How does a binder grip a surface where a small hydrophobic patch sits among charged groups? This site on an ArsR family transcriptional regulator from Coprothermobacter is mostly helical, with methionine, cysteine and leucine beside aspartates and arginines. A nanobody has to cover the nonpolar parts while finding partners for the polar groups it takes out of water.

Every structure and outcome here is computed, and none is measured in an assay.

Target: MSDYSNEQLLKDEMLVCNLADFFDIFGDTSRIKILLALHDKSLPVSSIAELTGLSASAVSHHLSLLRGRRVVKVERKGKYRVYELDDDHVSSVLKMAISHIQEVK

Starting nanobody: EVQLVESGGGLVQTGDSLRLSCAASGSSLENVMAAWFRQAPGKQRELVARVLSTGRLVYADFAKVRFTISRDTAKQTVYLQMSSLRPEDTAVYYCAVNVDLTDYWGQGTQVTVSS

Predicted structure:
Amino acid sequence: MSDYSNEQLLKDEMLVCNLADFFDIFGDTSRIKILLALHDKSLPVSSIAELTGLSASAVSHHLSLLRGRRVVKVERKGKYRVYELDDDHVSSVLKMAISHIQEVK
Amino acid sequence: EVQLVESGGGLVQTGDSLRLSCAASGSSLENVMAAWFRQAPGKQRELVARVLSTGRLVYADFAKVRFTISRDTAKQTVYLQMSSLRPEDTAVYYCAVNVDLTDYWGQGTQVTVSS
Repeated sequence: MSDYSNEQLLKDEMLVCNLADFFDIFGDTSRIKILLALHDKSLPVSSIAELTGLSASAVSHHLSLLRGRRVVKVERKGKYRVYELDDDHVSSVLKMAISHIQEVK
Repeated sequence: EVQLVESGGGLVQTGDSLRLSCAASGSSLENVMAAWFRQAPGKQRELVARVLSTGRLVYADFAKVRFTISRDTAKQTVYLQMSSLRPEDTAVYYCAVNVDLTDYWGQGTQVTVSS
């Protein structure tokens, strides 16, 4: 997986489209707030809404988008559905972006 | 399983308009990236237009003025409205979507533009 050539990646037009779509997900402040709330945490919609200041319906809408693109995942804990970042790759992308933006400090 | 069926292609003359349709079954198109590609004989497949998961529309430079992509989730259909068609638009047009990290492609619809 990691050793496929950059030439092969460039020729895969659908992969390039999927990558651009993936990064576009991060281009919204409400979605960034949700992702930051989920950093190293598993939370239900109500807790995310409280932390971000967004309505529960807005959070649910963003989570549906984020889940569909495998940026977050949902697990069932009893009667509750809790959300977290989908995997370590998603978490790493977020951490690297923050680190880059904060590099002057 | 997600299935995509393109329709609306055909033989037309330079300057004509066509609307291509891509009907999806097996999954919702809500919050799904969808794209139209085309491939002329002997050429590489190229992106025409896409609607991102967010709903944002993106076009190839050659398509920006003459083509419009849209997504109708109630009808589960992605459209490509093509106007001012030219012979160089002759190609097989494919729709593609990515659902749950899996790519799905239609079988294509032929568009032929005569001079």

Numbering is sequential along each chain, with no antibody scheme. CDR1, CDR2 and CDR3 are the nanobody's binding loops. Each trial changes the incumbent, the best binder so far, and is compared with it.

## Trial 1: Position 103

Asp103 in CDR3 rests against target Met14 and hydrogen-bonds to target Asn18. Is Asp103 to Asn predicted to be enhancing, neutral or detrimental for affinity?

Result: Neutral, so the incumbent stays. The amide keeps both contacts, suggesting that neither needs a negative charge.

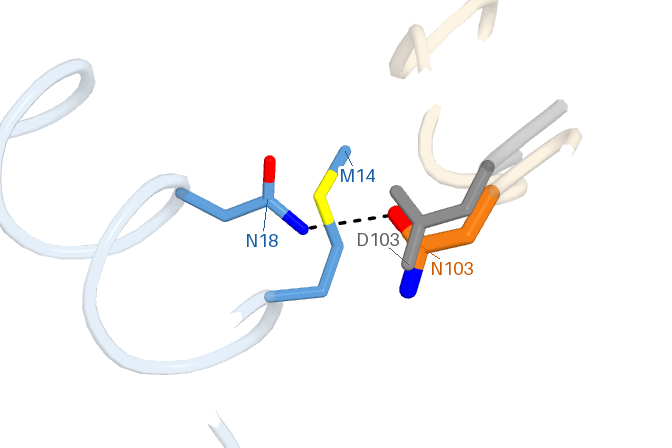
Asp103 to Asn, with the old side chain gray, the new one orange, and target Met14 and Asn18 blue. Here and below, any dashes link polar atoms that lie close in one sampled model; only those that persist from model to model count as bonds in the text.

## Trial 2: Positions 53, 101 and 103

Ser53 in CDR2 hydrogen-bonds to target Asp21 and Arg69. In CDR3, Leu101 lies against target Arg70, and Asp103 meets target Met14 and Asn18. What is your call on Ser53 to Gly, Leu101 to Tyr and Asp103 to Ser: keep, cut or indifferent?

Result: Cut; predicted binding worsens greatly. The variant cannot be placed reliably, so its contacts are unknown. Losing the Ser53 hydroxyl is one possible cause.

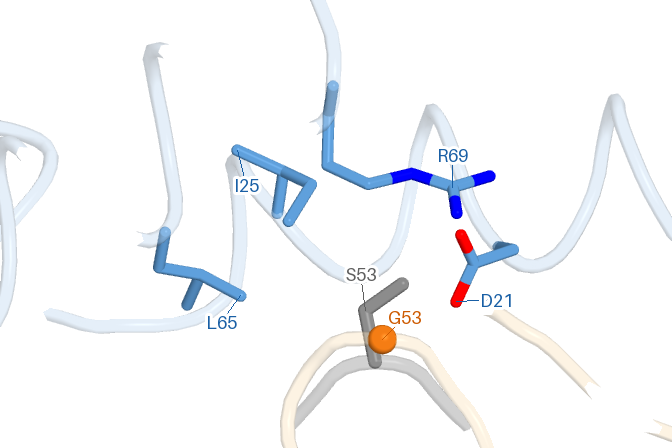
Ser53 to Gly, with target Asp21, Ile25, Leu65 and Arg69.

## Trial 3: Position 100

Asp100 in CDR3 forms a salt bridge with target Arg70. Does Asp100 to Gly leave the target more firmly bound in the prediction?

Result: No, about as firmly. Glycine only grazes target Gly68, Arg69 and Arg70, and binder Ser53 loses its hydrogen bond to target Arg69. The salt bridge seems to add little, perhaps because water competes for both charges.

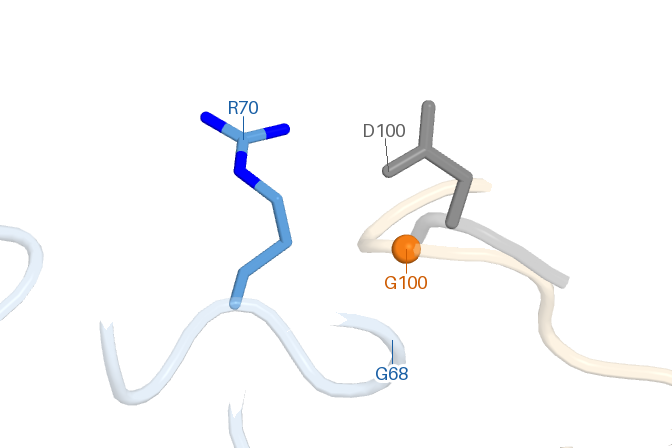
Asp100 to Gly, with target Gly68 and Arg70.

## Trial 4: Position 50

Arg50 in CDR2 leans on target Cys17 and hydrogen-bonds to its backbone. How would you classify Arg50 to Lys: enhancing, neutral or detrimental?

Result: Neutral for computed affinity. Lysine, also long and positive, still touches target Cys17 but lacks the hydrogen bond, which therefore appears dispensable.

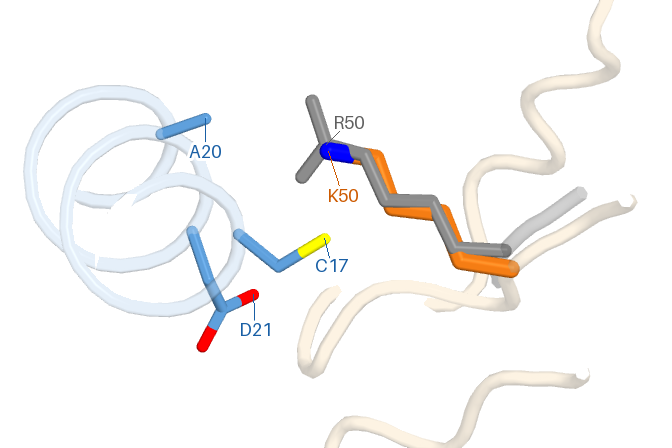
Arg50 to Lys, with target Cys17, Ala20 and Asp21.

## Trial 5: Positions 50, 53 and 103

Arg50 bonds to target Cys17, Ser53 to target Asp21 and Arg69, and Asp103 to target Asn18. Keep, cut or indifferent for Arg50 to Ile, Ser53 to Arg and Asp103 to Glu?

Result: Cut; predicted binding worsens, and no dependable arrangement emerges. An arginine may fit badly beside target Arg69, but the three effects cannot be separated.

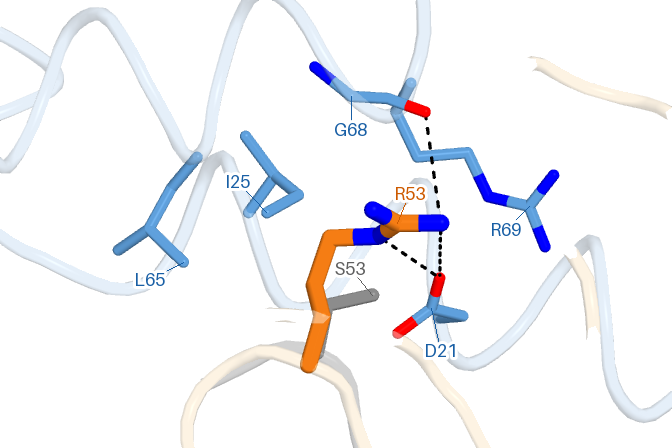
Ser53 to Arg, with target Asp21, Ile25, Leu65 and Arg69.

## Trial 6: Positions 31, 96 and 100

Asn31 in CDR1 touches target Leu65. In CDR3, Ala96 touches target Met14 and Asp100 pairs with target Arg70. Would you expect a firmer hold from Asn31 to Ser, Ala96 to Asn and Asp100 to Glu?

Result: No, a far weaker one is predicted, with contacts too uncertain to describe. A larger, polar residue at 96 may suit the methionine poorly, though it is not tested alone.

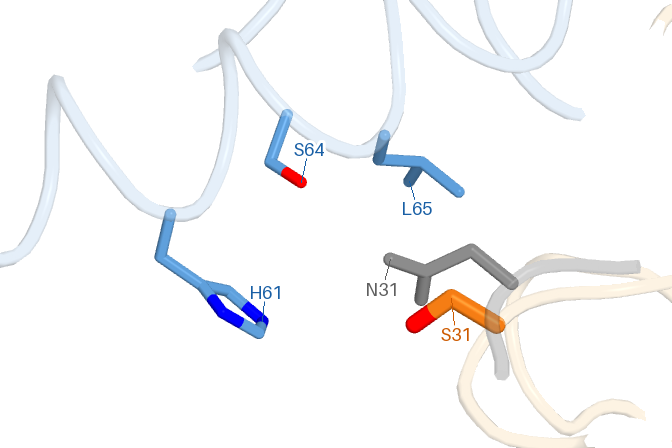
Asn31 to Ser, with target His61, Ser64 and Leu65.

## Trial 7: Positions 33, 53 and 97

Met33 in CDR1 spans target Met14, Cys17, Asn18 and Asp21. Ser53 bonds to target Asp21 and Arg69, while Val97 in CDR3 brushes target Met14. Are Met33 to Asp, Ser53 to Trp and Val97 to Leu together enhancing, neutral or detrimental?

Result: Strongly detrimental to predicted affinity, with no trustworthy placement. Both a carboxylate near target Asp21 and a large ring in the serine's space are plausible causes.

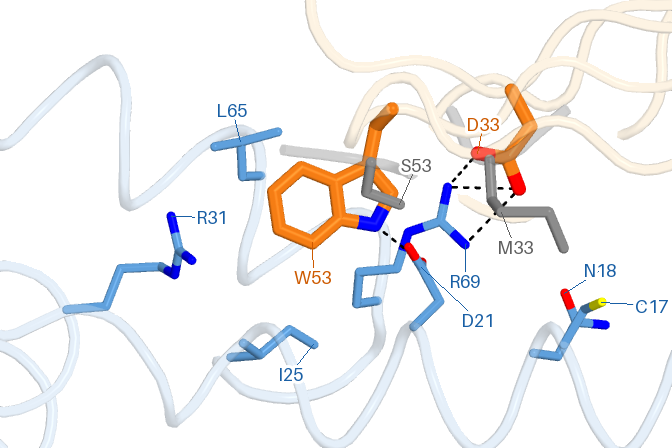
Ser53 to Trp and Met33 to Asp, with target Cys17, Asn18, Asp21 and Arg69.

## Trial 8: Position 50

Arg50 lies against target Cys17 and bonds to its backbone. What is your call on the charge reversal Arg50 to Asp?

Result: Keep; predicted binding improves, and this becomes the incumbent. Aspartate scarcely reaches target Cys17, but binder Phe37 now meets that cysteine and binder Thr54 settles against target Asp24. Since lysine gives no gain, shedding length or positive charge may let neighbouring residues fit more closely.

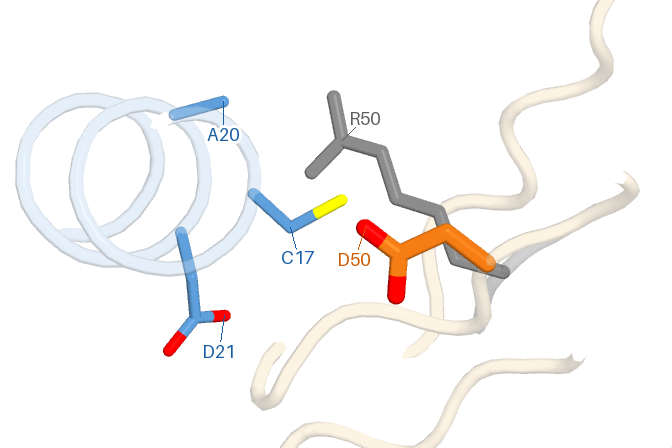
Arg50 to Asp, with target Cys17, Ala20 and Asp21.

## Trial 9: Positions 31, 54 and 98

Asn31 touches target Leu65. Thr54 in CDR2 hydrogen-bonds to target Asp24 and touches target Ile25. Asn98 in CDR3 touches target Asn18 and bonds to target Arg69 through both backbone and side chain. Do Asn31 to Gln, Thr54 to Trp and Asn98 to Tyr tighten the modelled grip?

Result: No, it is much weaker. Gln31 keeps its contact and Trp54 reaches target Ile25, Arg31 and Leu65, but Tyr98 touches only target Asn18. The hydrogen bonds from 54 and 98 vanish, as does binder Asp100's salt bridge. Bulk probably cannot replace those polar contacts.

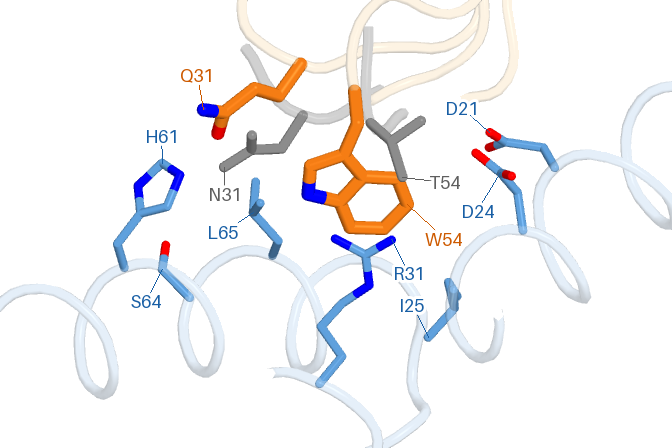
Thr54 to Trp and Asn31 to Gln, with target Asp24, Ile25, Arg31 and Leu65.

## Trial 10: Positions 31, 52 and 100

Asn31 meets target Leu65, Leu52 in CDR2 covers target Asp21 and Asp24, and Asp100 pairs with target Arg70. How would you classify Asn31 to Tyr, Leu52 to Lys and Asp100 to Glu?

Result: Neutral for predicted affinity. Tyr31 hydrogen-bonds to target His61, Lys52 bonds to the backbone of target Cys17, and Glu100 keeps the salt bridge. The new bonds may merely repay the cost of displacing water.

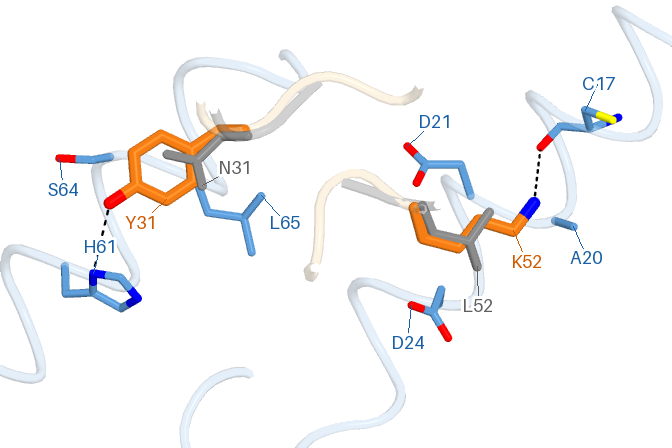
Asn31 to Tyr and Leu52 to Lys, with target Cys17, Asp21, Asp24, His61 and Leu65.

## Trial 11: Positions 50, 100 and 101

Asp50 skims target Cys17, while Asp100 and Leu101 both engage target Arg70. Keep, cut or indifferent for Asp50 to Glu, Asp100 to Gly and Leu101 to Phe?

Result: Cut; computed binding worsens. Glu50 reaches target Cys17 and Phe101 lies against target Arg70, but the salt bridge goes and binder Met33 leaves target Asn18. Gly100 alone is neutral in trial 3, so suspicion falls on the larger side chains or the combination.

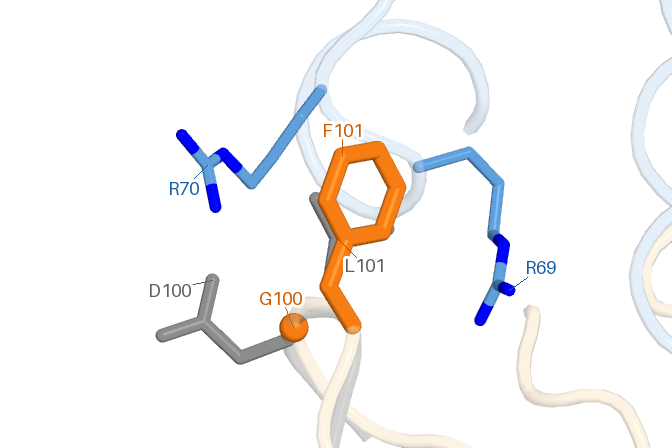
Leu101 to Phe and Asp100 to Gly, with target Arg69 and Arg70.

## Trial 12: Positions 54, 98 and 101

Thr54 meets target Asp24 and Ile25, Asn98 meets target Asn18 and Arg69, and Leu101 meets target Arg70. Is the target predicted to be held more firmly after Thr54 to Ser, Asn98 to Gln and Leu101 to Ile?

Result: No, far less firmly. Ile101 keeps its contact, and Ser54 keeps its hydrogen bond but loses the packing. Gln98 bonds to target Asn18 and Arg69 without the former backbone bond. These changes largely preserve chemistry, so exact shape probably matters.

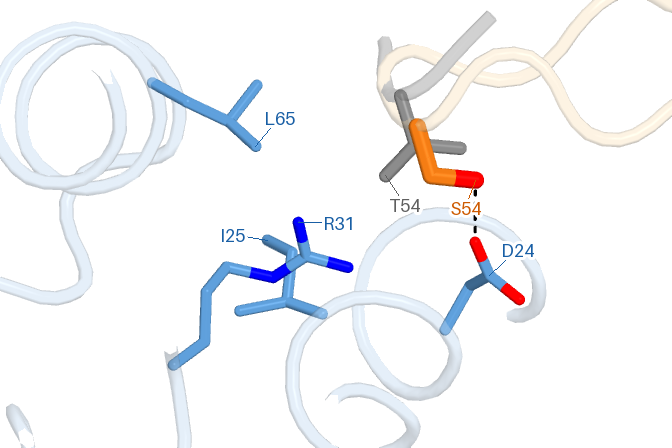
Thr54 to Ser, with target Asp24, Ile25, Arg31 and Leu65.

## Trial 13: Positions 54, 98 and 99

Thr54 bonds to target Asp24 and Asn98 to target Arg69, while Val99 in CDR3 has no consistent partner. Are Thr54 to Leu, Asn98 to Asp and Val99 to Glu enhancing, neutral or detrimental?

Result: Severely detrimental to expected affinity. The complex is too uncertain to read, though removing the hydroxyl at 54 and the amide at 98 could disrupt their hydrogen bonds.

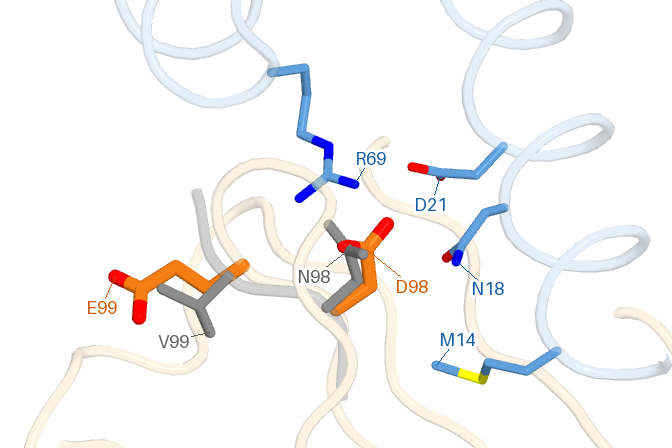
Asn98 to Asp and Val99 to Glu, laid onto the earlier design's pose, with target Met14, Asn18, Asp21 and Arg69.

## Trial 14: Positions 31, 50 and 101

Asn31 touches target Leu65, Asp50 grazes target Cys17, and Leu101 rests on target Arg70. What is your call on Asn31 to Thr, Asp50 to Glu and Leu101 to Pro?

Result: Indifferent; predicted binding is about flat. Thr31 keeps its contact and Glu50 reaches target Cys17. Pro101 hardly meets target Arg70, but binder Asp100 now lies against that arginine, perhaps compensating.

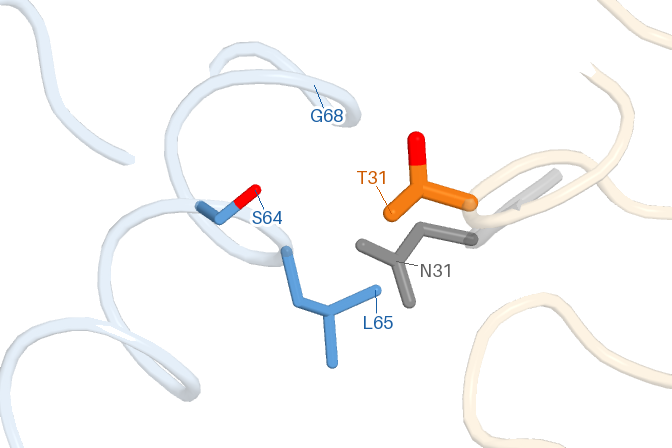
Asn31 to Thr, with target Ser64, Leu65 and Gly68.

## Trial 15: Position 52

Leu52 covers target Asp21 and Asp24. Does Leu52 to Gly give a firmer computed hold?

Result: No, about the same. Glycine only brushes target Asp21, and binder Met33 and Phe37 lose some packing, while binder Leu47 gains a backbone hydrogen bond to target Glu13. The leucine seems dispensable, perhaps because it offers carboxylates little.

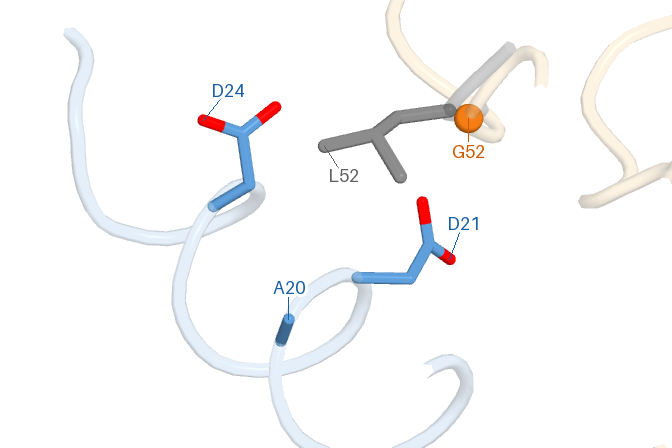
Leu52 to Gly, with target Ala20, Asp21 and Asp24.

## Trial 16: Positions 99, 100 and 103

Val99 has no regular partner, Asp100 pairs with target Arg70, and Asp103 meets target Met14 and Asn18. How would you classify Val99 to Glu, Asp100 to Gly and Asp103 to Asn?

Result: Enhancing for predicted affinity, and all three join Asp50 in the incumbent. Glu99 just brushes target Arg69, Gly100 gives up the salt bridge, and Asn103 keeps the old contacts. The contacts do not explain the gain. Gly100 and Asn103 are each neutral in the starting design, so Glu99 or the combination may be responsible.

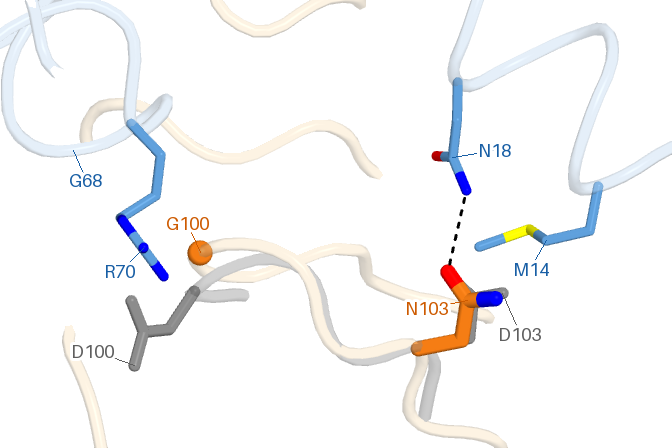
Asp103 to Asn and Asp100 to Gly, with target Met14, Asn18, Gly68 and Arg70.

## Trial 17: Position 52

Leu52 still lies over target Asp21 and Asp24. Keep, cut or indifferent for Leu52 to Phe?

Result: Cut; modelled binding worsens, although the ring keeps both contacts and adds target Ala20. Glycine and flexible lysine are tolerated in earlier variants, so a rigid ring may crowd the aspartates or screen them from water.

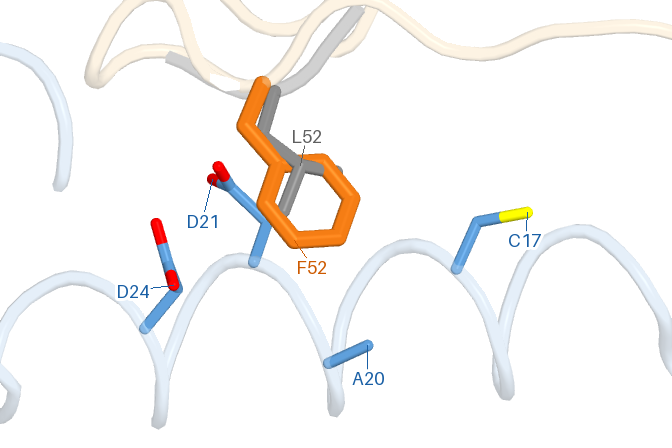
Leu52 to Phe, with target Cys17, Ala20, Asp21 and Asp24.

## Trial 18: Position 54

Thr54 hydrogen-bonds to target Asp24 and nestles against it and target Ile25. Does Thr54 to Ser, alone, leave the target more firmly bound?

Result: No, less firmly in the prediction. The hydrogen bond survives but the packing disappears, suggesting that threonine's methyl group makes a useful contribution.

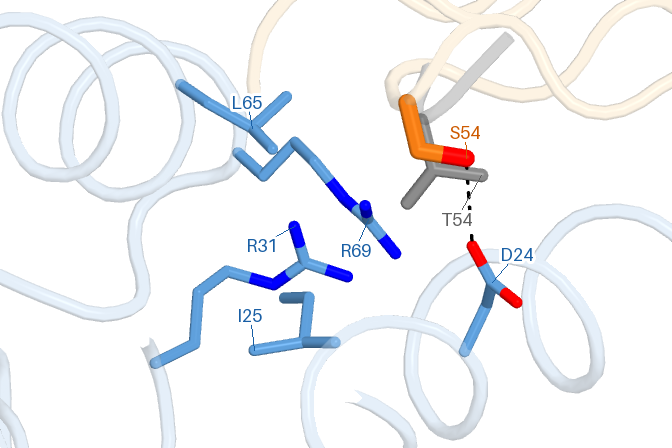
Thr54 to Ser, with target Asp24, Ile25, Arg31, Leu65 and Arg69.

## Trial 19: Positions 32, 33 and 98

Val32 in CDR1 skims target Arg69, Met33 covers target Met14, Cys17 and Asp21, and Asn98 meets target Asn18 and Arg69. Are Val32 to Ala, Met33 to Phe and Asn98 to Gly enhancing, neutral or detrimental?

Result: Strongly detrimental to computed affinity. Ala32 remains marginal and Phe33 adds target Asn18, but Gly98 loses the hydrogen bonds to target Arg69. In the binder framework, Arg45 gains a salt bridge to target Glu13 while Phe37 and Leu47 lose packing. Either the missing bonds or this shift could be responsible.

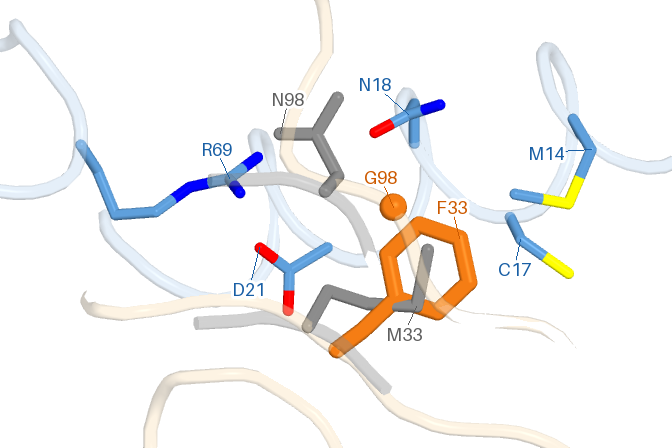
Met33 to Phe and Asn98 to Gly, with target Met14, Cys17, Asn18, Asp21 and Arg69.

## What this target wants

The best design comes from trial 16 and carries Arg50 to Asp, Val99 to Glu, Asp100 to Gly and Asp103 to Asn. Its predicted binding is far better than that of the start, with moderate confidence in the modelled interface.

Final nanobody: EVQLVESGGGLVQTGDSLRLSCAASGSSLENVMAAWFRQAPGKQRELVADVLSTGRLVYADFAKVRFTISRDTAKQTVYLQMSSLRPEDTAVYYCAVNEGLTNYWGQGTQVTVSS

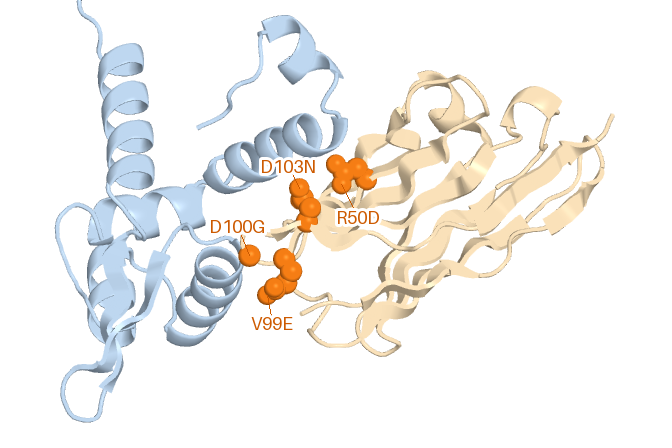
The final complex, with the target pale blue, the binder pale orange, and side chains that differ from the start as orange spheres.

The predictions favor a nonpolar cover for target Met14 and Cys17, supplied by binder Met33, Phe37, Leu47, Ala96 and Trp105, although none is varied alone. Beside it, they favor compact polar residues: Ser53 for target Asp21, Thr54 for target Asp24 and Ile25, and Asn98 for target Arg69. Every variant that alters one of these three fares worse, but only Thr54 is tested singly. Binder Arg56, never varied, adds a salt bridge to target Asp24, and either Asn or Asp at 103 serves target Asn18.

At binder position 50, they favor short, acidic aspartate over long, positive side chains, and in CDR3 they favor Glu99, Gly100 and Asn103 as a set. Position 31 appears tolerant, and the salt bridge to target Arg70 optional. They argue against phenylalanine at 52, losing the methyl at 54, and trading the small hydrogen-bonding residues for bulk.